Student: The target is an XRE-family helix-turn-helix transcriptional regulator from Lactococcus lactis: MSNDKFYYRLKMLCDNAGKSINEVEKELNYPRNALHNYKEGRTPSGLRLVELSEFFSVSPEYLLGLTDTKIKVKSNNSTELQRIINRIRIDVRELEKYLK

The starting nanobody, numbered sequentially along its chain, is: QVQLVESGGGLVQAGGSLRLSCAASGIIGDIMKMGWYRQAPGKERELVAGIGLGFGTTYYADSVKGRFTISRDNAKNTVYLQMNSLKPEDTAVYYCAANDYGSSLPAYWGQGTQVTVSS

Co-folded model of the target and the binder:
């Protein structure tokens, strides 16, 4: 199984943090080349994925390339989206009064 | 609104130990990790250690590996930095910091606590 997007996003996150992949490996106390070797397209283990998610403050889904959104959707974020949706519904209902 | 309050700084002789505490309060549900940075006079602020608030992933600057240990108490929303084998080069203001989701830089900072290591 190959996931080229994982290494690309890992590299981009390192660059955005101003760190080389080797520096990130050292900070996380990973063996030398542990992260660099994902350049070959291997999928990280679940444990590795969780550790990187916490280190970079992004969702595991973003790291795997399953979404372009860095932020993990939480119940609070779902509540914010629900409030926005409810507001749009109210606005549409109000406009419908003028179409009658 | 997250407030971070540090404590535990002070003066210690080289080879000694200190334990820093950082208590987090406010709307902490979106905080993914907390950590410690330090800034010596005339130098840039640098990472010391960090810890994830979910699984508990730890990471350290190379200069403190084996001497400093970061830990947390989930029940008290508190992160600790145990600093052993202190050196004069560790003298700095130590800042607690917290990252929200999707941010590469800490969104919240404490006021800082002075650590002074005399030879």
């Amino acid at each position: 199984m190959s996931n080229d997007k994982f290494y690309y996003r890992l590299k981009m996150l390192c660059d955005n943090a101003g760190k080389s992949i080797n520096e990130v490996e050292k900070e996380l106390n990973y063996p030398r080349n542990a992260l660099h070797n994902y350049k070959e397209g291997r999928t990280p283990s679940g444990l590795r994925l969780v550790e990187l998610s916490e280190f970079f403050s992004v969702s595991p889904e973003y790291l795997l390339g399953l979404t372009d959104t860095k932020i993990k959707v939480k119940s609070n974020n779902s509540t914010e989206l629900q409030r926005i949706i409810n507001r749009i519904r109210i606005d549409v209902r109000e406009l419908e009064k003028y179409l009658k | 609104q997250v407030q971070l309050v540090e404590s535990g700084g002070g003066l210690v002789q080289a080879g000694g130990s200190l334990r820093l505490s950082c208590a987090a309060s406010g709307i902490i549900g979106d905080i993914m990790k907390m950590g410690w940075y330090r800034q010596a006079p005339g130098k840039e602020r640098e990472l010391v250690a960090g810890i994830g608030l979910g699984f508990g992933t730890t990471y350290y600057a190379d200069s403190v590996k084996g001497r400093f240990t970061i830990s947390r108490d989930n029940a008290k929303n508190t992160v600790y930095l145990q600093m052993n084998s202190l050196k004069p080069e560790d003298t700095a203001v130590y800042y607690c910091a917290a990252n929200d989701y999707g941010s590469s830089l800490p969104a919240y900072w404490g006021q800082g606590t002075q650590v002074t290591v005399s030879s």

Where do they meet?

Tutor: The binder's CDR2 lies against a target helix, hydrogen-bonding to Glu54 through the backbone of residues 54 to 57 and the Thr57 side chain. Binder Tyr59 rests on target Glu27, Leu28 and Phe55, while CDR3 reaches the target's loop residues Ser57, Ile71 and Lys72. All structures and outcomes here are computed, and none has been checked by experiment.

Student: How does Tyr101Ser + Gly102Ile + Ser103Phe in CDR3 fare?

Tutor: It is predicted to be severely damaging. Binder Tyr101 lay against target Ile71 and Lys72, and the Gly102 backbone bonded to that of target Ser57. The candidate has no reliable placement, perhaps because it removes a ring and crowds the neighboring positions.

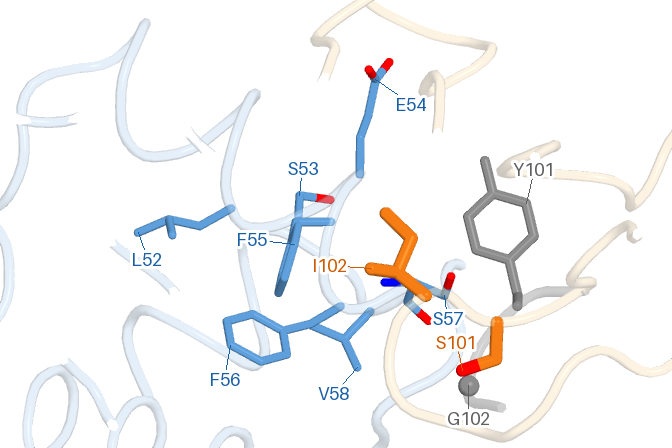
Tyr101Ser + Gly102Ile overlaid on the earlier pose near target Phe56 and Ser57, with old side chains gray, new ones orange and target residues blue. The close-ups each come from a single predicted structure, whose polar contacts are dashed; the text goes by what most predictions agree on, which may be fewer bonds.

Student: And Asp100Asn + Tyr101Arg + Gly102Pro?

Tutor: Far inferior by the score, with no dependable binding mode. Proline lacks a backbone NH and restricts the loop, which could disrupt the pairing with target Ser57. Arginine also brings positive charge toward target Lys72.

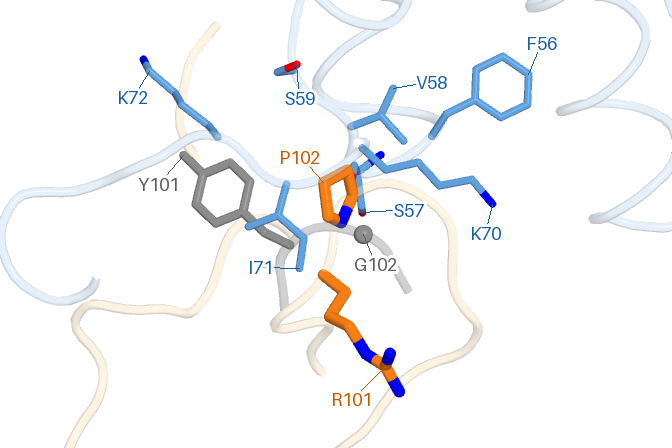
Tyr101Arg + Gly102Pro overlaid on the earlier pose by target Ser57, Ile71 and Lys72.

Student: What about Asp30Asn + Tyr59Trp + Tyr101Asn?

Tutor: That is predicted to be advantageous and becomes the working design. The larger Trp59 ring keeps target Glu27, Leu28 and Phe55 and adds Glu54. Asn101 still meets target Ile71 and Lys72, and its polar amide suits a new hydrogen bond to the Lys72 backbone. In CDR1, Asn30 only grazes target Lys74, as aspartate did, while Met32 trades target Ser53 and Glu54 for Lys72. No single mutation can take the credit.

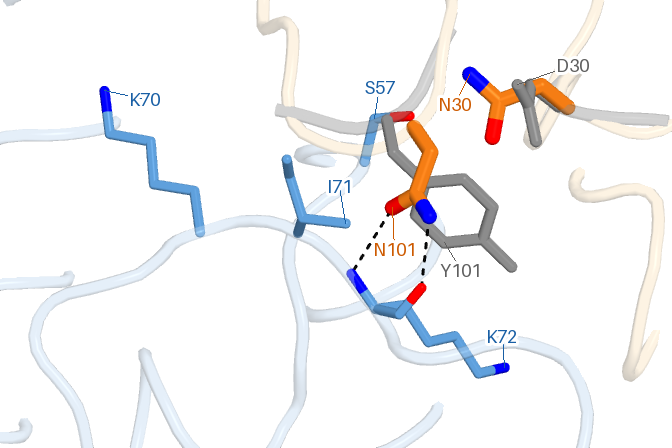
Tyr101Asn + Asp30Asn near target Ile71 and Lys72, with the old binder superposed on the new pose.

Student: Suppose we take that to Trp59Tyr + Gly102Tyr + Ser104Gly?

Tutor: The score makes it much inferior, and its position on the target is unresolved. Tyr59 was compatible with the starting pose, so I suspect CDR3 more, especially a bulky ring where glycine sat close to target Ser57.

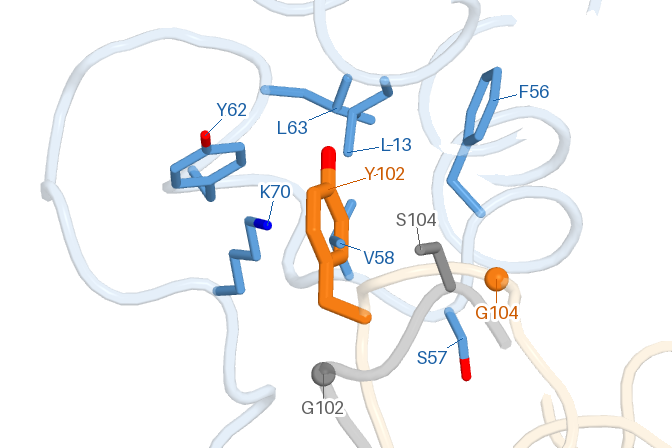
Gly102Tyr + Ser104Gly overlaid on the earlier pose by target Phe56, Ser57 and Val58.

Student: What happens with Phe55Thr + Gly56Val + Gly102Ser?

Tutor: It is predicted to be very damaging, leaving no trustworthy complex. Binder Phe55 covered the hydrophobic target residues Leu47, Val50 and Val92, which small, polar threonine would do poorly. The replaced glycines also supplied backbone bonds to target Glu54 and Ser57.

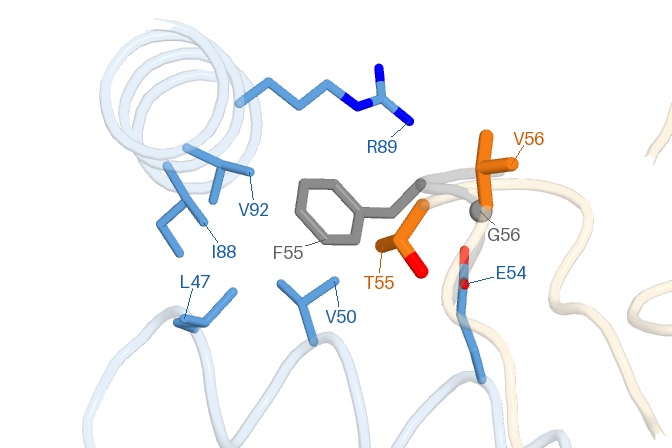
Phe55Thr + Gly56Val overlaid on the earlier pose by target Leu47, Val50 and Glu54.

Student: How about Gly26Tyr + Lys33Arg + Phe55Tyr?

Tutor: This candidate is superior by the score, so all its mutations enter the working design. Binder Tyr55 stays on target Leu47 and Val50 and keeps its backbone bond to Glu54, though it leaves Val92. In CDR1, Arg33 retains lysine's bond to the target Phe55 backbone, and Tyr26 makes no lasting contact. CDR3 gains contacts: Asn99 meets target Ser57, Ser103 pairs with that residue's backbone, and Ser104 rests on target Phe56. That closer fit may explain the gain.

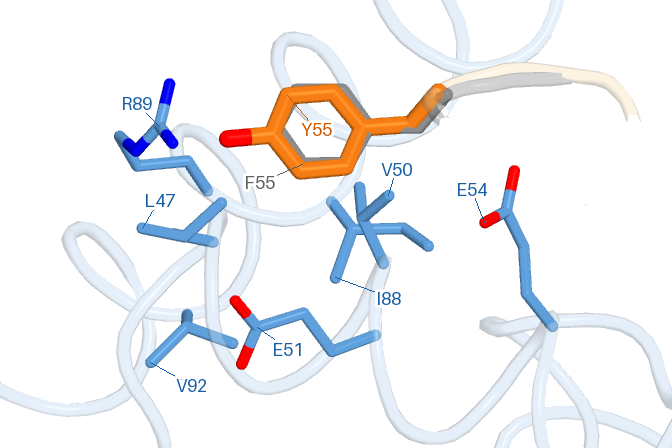
Phe55Tyr beside target Leu47, Val50 and Glu54.

Student: And Asn30Asp + Tyr55Val + Leu105Phe?

Tutor: It is inferior by the score. Asp30 forms a salt bridge with target Arg83, but the shorter Val55 reaches Val50 without Leu47. Phe105 gives up leucine's contact with target Ala17 and merely brushes Asn16, while binder Asn99 and Ser104 lose their packing. The new charge pair apparently cannot offset those losses.

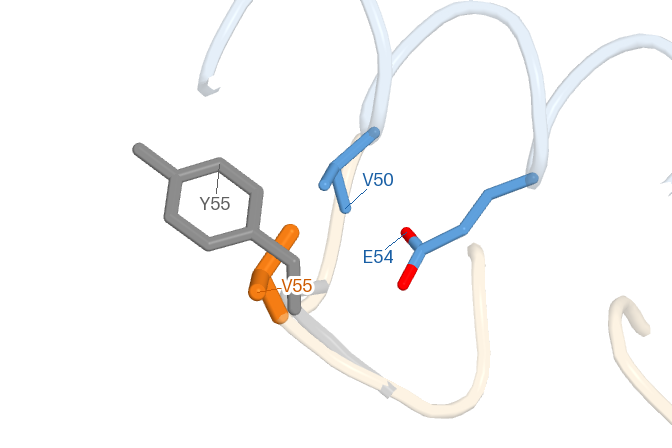
Tyr55Val near target Val50 and Glu54, with the old binder superposed on the new pose.

Student: What does Gly52Thr + Gly54His + Leu105Val do?

Tutor: The prediction is heavy damage, with no credible docking. Binder Gly52 skirted target Glu54 and Gly54 bonded to it, so added side chains may distort this CDR2 turn. Valine also shortens the side chain that reached target Ala17.

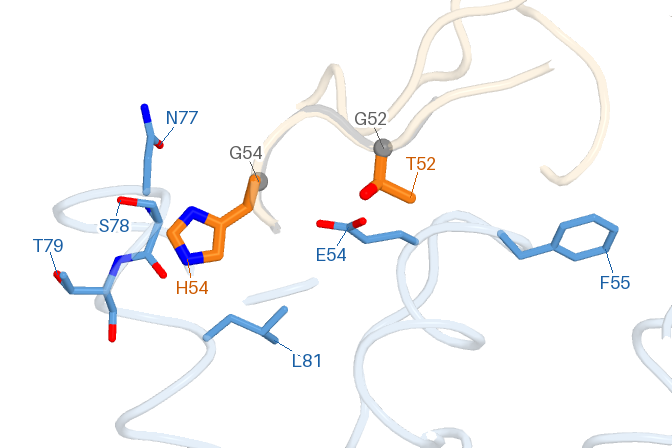
Gly54His + Gly52Thr overlaid on the earlier pose by target Glu54 and Phe55.

Student: And Gly29Trp + Gly56Leu + Leu105Ile?

Tutor: Greatly inferior by the score, and the binder cannot be placed with confidence. Gly29 in CDR1 made a backbone bond to target Lys74, and Gly56 one to target Glu54. Glycine permits backbone angles that other residues resist, which may matter at either position.

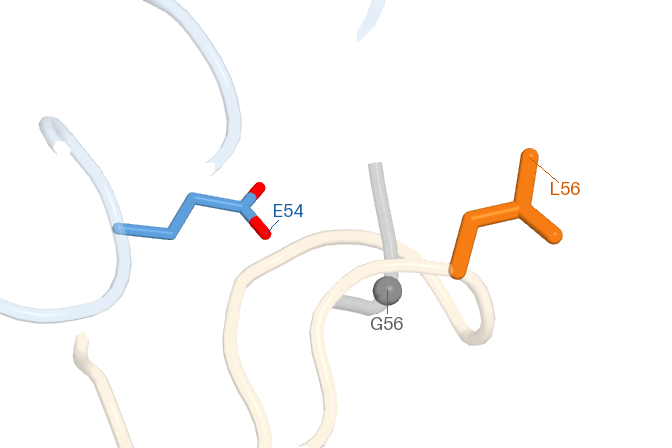
Gly56Leu overlaid on the earlier pose beside target Glu54.

Student: What of Tyr55Gln + Gly56Pro + Thr58Phe, all in CDR2?

Tutor: They are predicted to be highly damaging together, and no convincing pose emerges. Glutamine removes the ring from target Leu47 and Val50, and proline has no NH to offer target Glu54. Thr58 hardly touched the target, so its role is unclear.

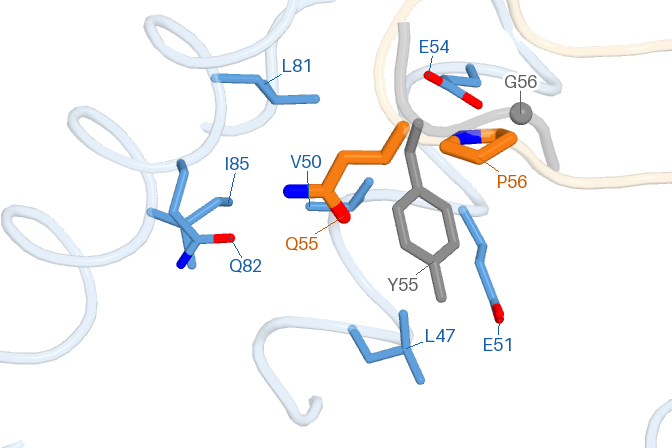
Tyr55Gln + Gly56Pro overlaid on the earlier pose by target Leu47, Val50 and Glu54.

Student: How does Gly54Ala + Gly56Phe + Gly102Gln compare?

Tutor: It is far inferior by the score. Ala54 and Phe56 keep their backbone bonds to target Glu54, but the binder shifts. Gln102 loses the pairing with target Ser57 and only grazes Ile71, while binder Arg33 and Asn99 also stop packing against Ser57. Holding Glu54 alone seems insufficient.

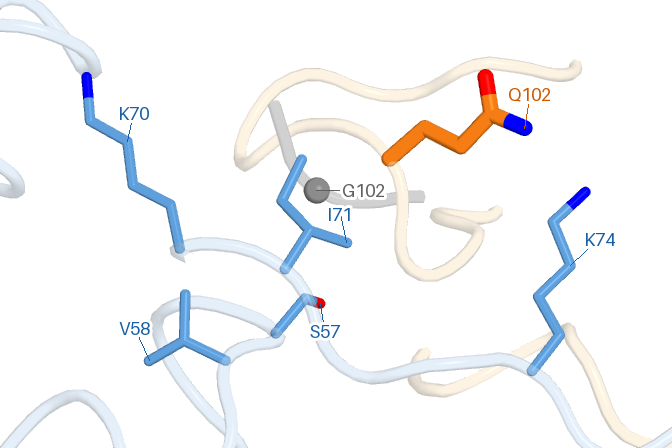
Gly102Gln near target Ser57 and Ile71.

Student: And Thr57Arg + Trp59Tyr + Asn99Tyr?

Tutor: That is predicted to be severely damaging, with the pose left uncertain. Arginine might seem suited to target Glu51 and Glu54, but compact Thr57 already fitted against both and hydrogen-bonded to Glu54. A long side chain may not fit, although the smaller ring at binder position 59 and the bulk at 99 could also contribute.

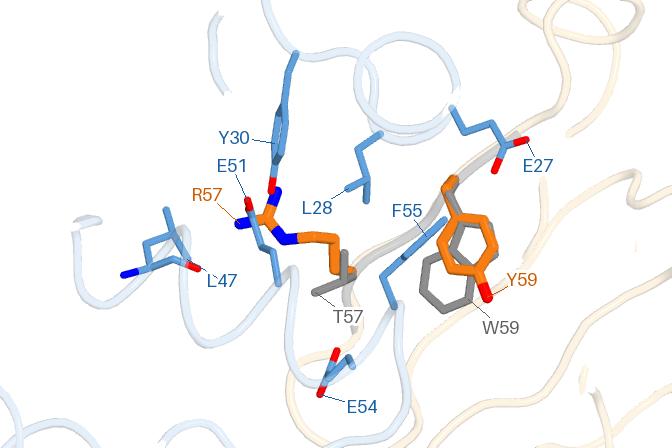
Thr57Arg + Trp59Tyr overlaid on the earlier pose by target Leu28, Glu51 and Glu54.

Student: What about Thr57Val + Ser104Pro + Leu105Phe?

Tutor: By the score it is much inferior. Valine matches threonine's shape and keeps the packing and backbone bond, but without a hydroxyl it loses the side-chain bond to target Glu54. Pro104 adds target Leu13, and Phe105 moves from target Ala17 to Asn16. The missing hydroxyl is a plausible cause, though it is not isolated.

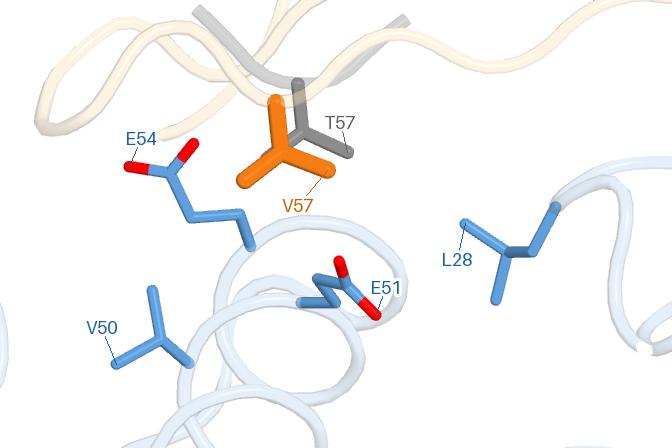
Thr57Val beside target Glu51 and Glu54.

Student: And Gly54Tyr + Trp59Phe + Ser103Val?

Tutor: It is predicted to be strongly damaging. Phe59 lacks tryptophan's reach to target Glu54, binder Tyr55 leaves target Leu47, and Arg33 leaves target Ser57. Yet Tyr54 and Val103 keep their backbone bonds, and Tyr54 and Tyr55 both gain target Lys72. These mixed changes do not readily explain so large a drop.

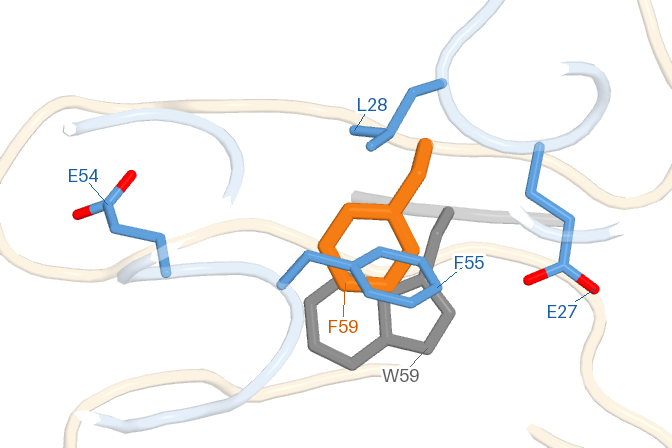
Trp59Phe against target Glu27, Leu28, Glu54 and Phe55.

Student: What comes of Trp59Tyr + Asn99Tyr + Asn101Tyr?

Tutor: The candidate is inferior by a wide margin in score. Tyr59 loses target Glu54, Tyr99 scarcely meets target Ser57, and Tyr101 gives up asparagine's packing and its bond to target Lys72. Binder Asp100 and Ser103 lose their backbone bonds to Ser57, although Arg33 gains a hydrogen bond there. The added rings may unseat CDR3.

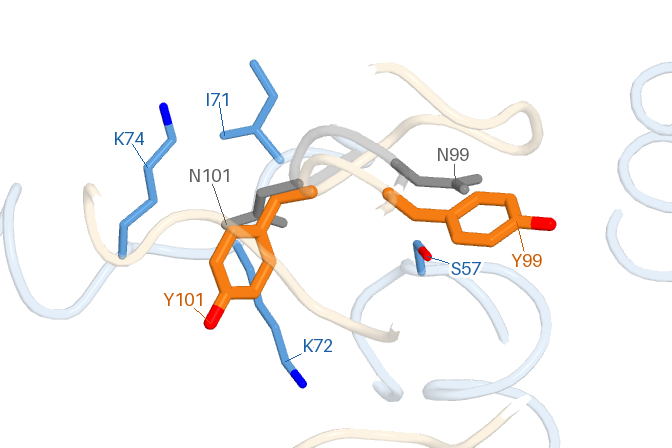
Asn101Tyr + Asn99Tyr near target Ser57, Ile71 and Lys72.

Student: And Gly56Ala + Thr58Ser + Gly102Val?

Tutor: These are predicted to be very damaging, despite their modest size. The binder shifts, Ala56 loses the bond to target Glu54, and Val102 exchanges the pairing with target Ser57 for contact with Ile71. Ser58 remains peripheral. Again, the glycine positions appear to need their small size or flexibility.

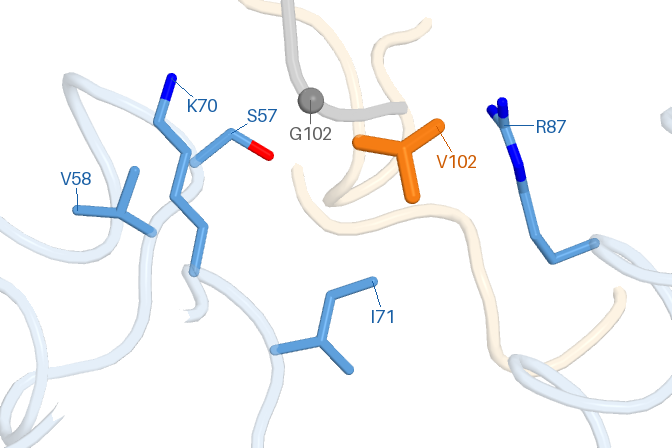
Gly102Val near target Ser57, Val58 and Ile71.

Student: Which design comes out best overall?

Tutor: The one carrying Gly26Tyr + Asp30Asn + Lys33Arg + Phe55Tyr + Tyr59Trp + Tyr101Asn. It is superior to the start by the score, with a confidently predicted interface.

Its sequence is: QVQLVESGGGLVQAGGSLRLSCAASYIIGNIMRMGWYRQAPGKERELVAGIGLGYGTTWYADSVKGRFTISRDNAKNTVYLQMNSLKPEDTAVYYCAANDNGSSLPAYWGQGTQVTVSS

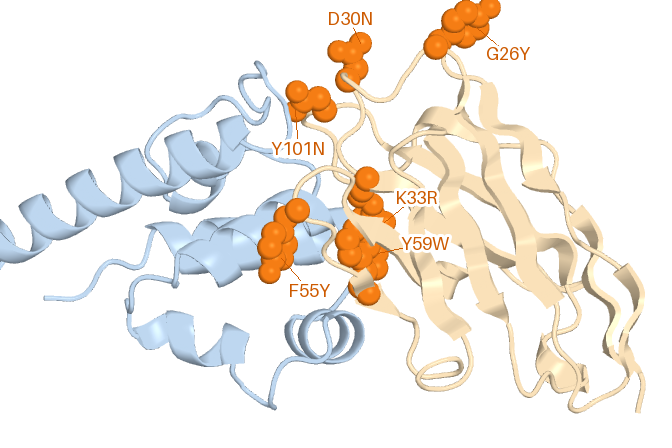
The final complex, with the target pale blue, the binder pale orange and side chains differing from the start as orange spheres.

Student: So what does this target want from a binder?

Tutor: The predictions favor close backbone contact with target Glu54 and Ser57. For Glu54, that means a CDR2 turn with Gly54, Gly56 and the hydroxyl of Thr57. For Ser57, it means the CDR3 backbone at Asp100, Gly102 and Ser103, with small, polar Asn99 and Asn101 alongside, the latter bonding to target Lys72.

They also favor an aromatic ring at binder position 55 over target Leu47 and Val50, tryptophan at 59 across target Glu27, Leu28, Glu54 and Phe55, and a long hydrogen-bond donor such as Arg33 reaching the target Phe55 backbone.

They argue against replacing the binder's glycines at 54, 56 and 102, shrinking its rings at 55 and 59, removing the hydroxyl at 57, or crowding CDR3 with aromatics. Since the mutations always come in groups, each of these preferences remains an inference.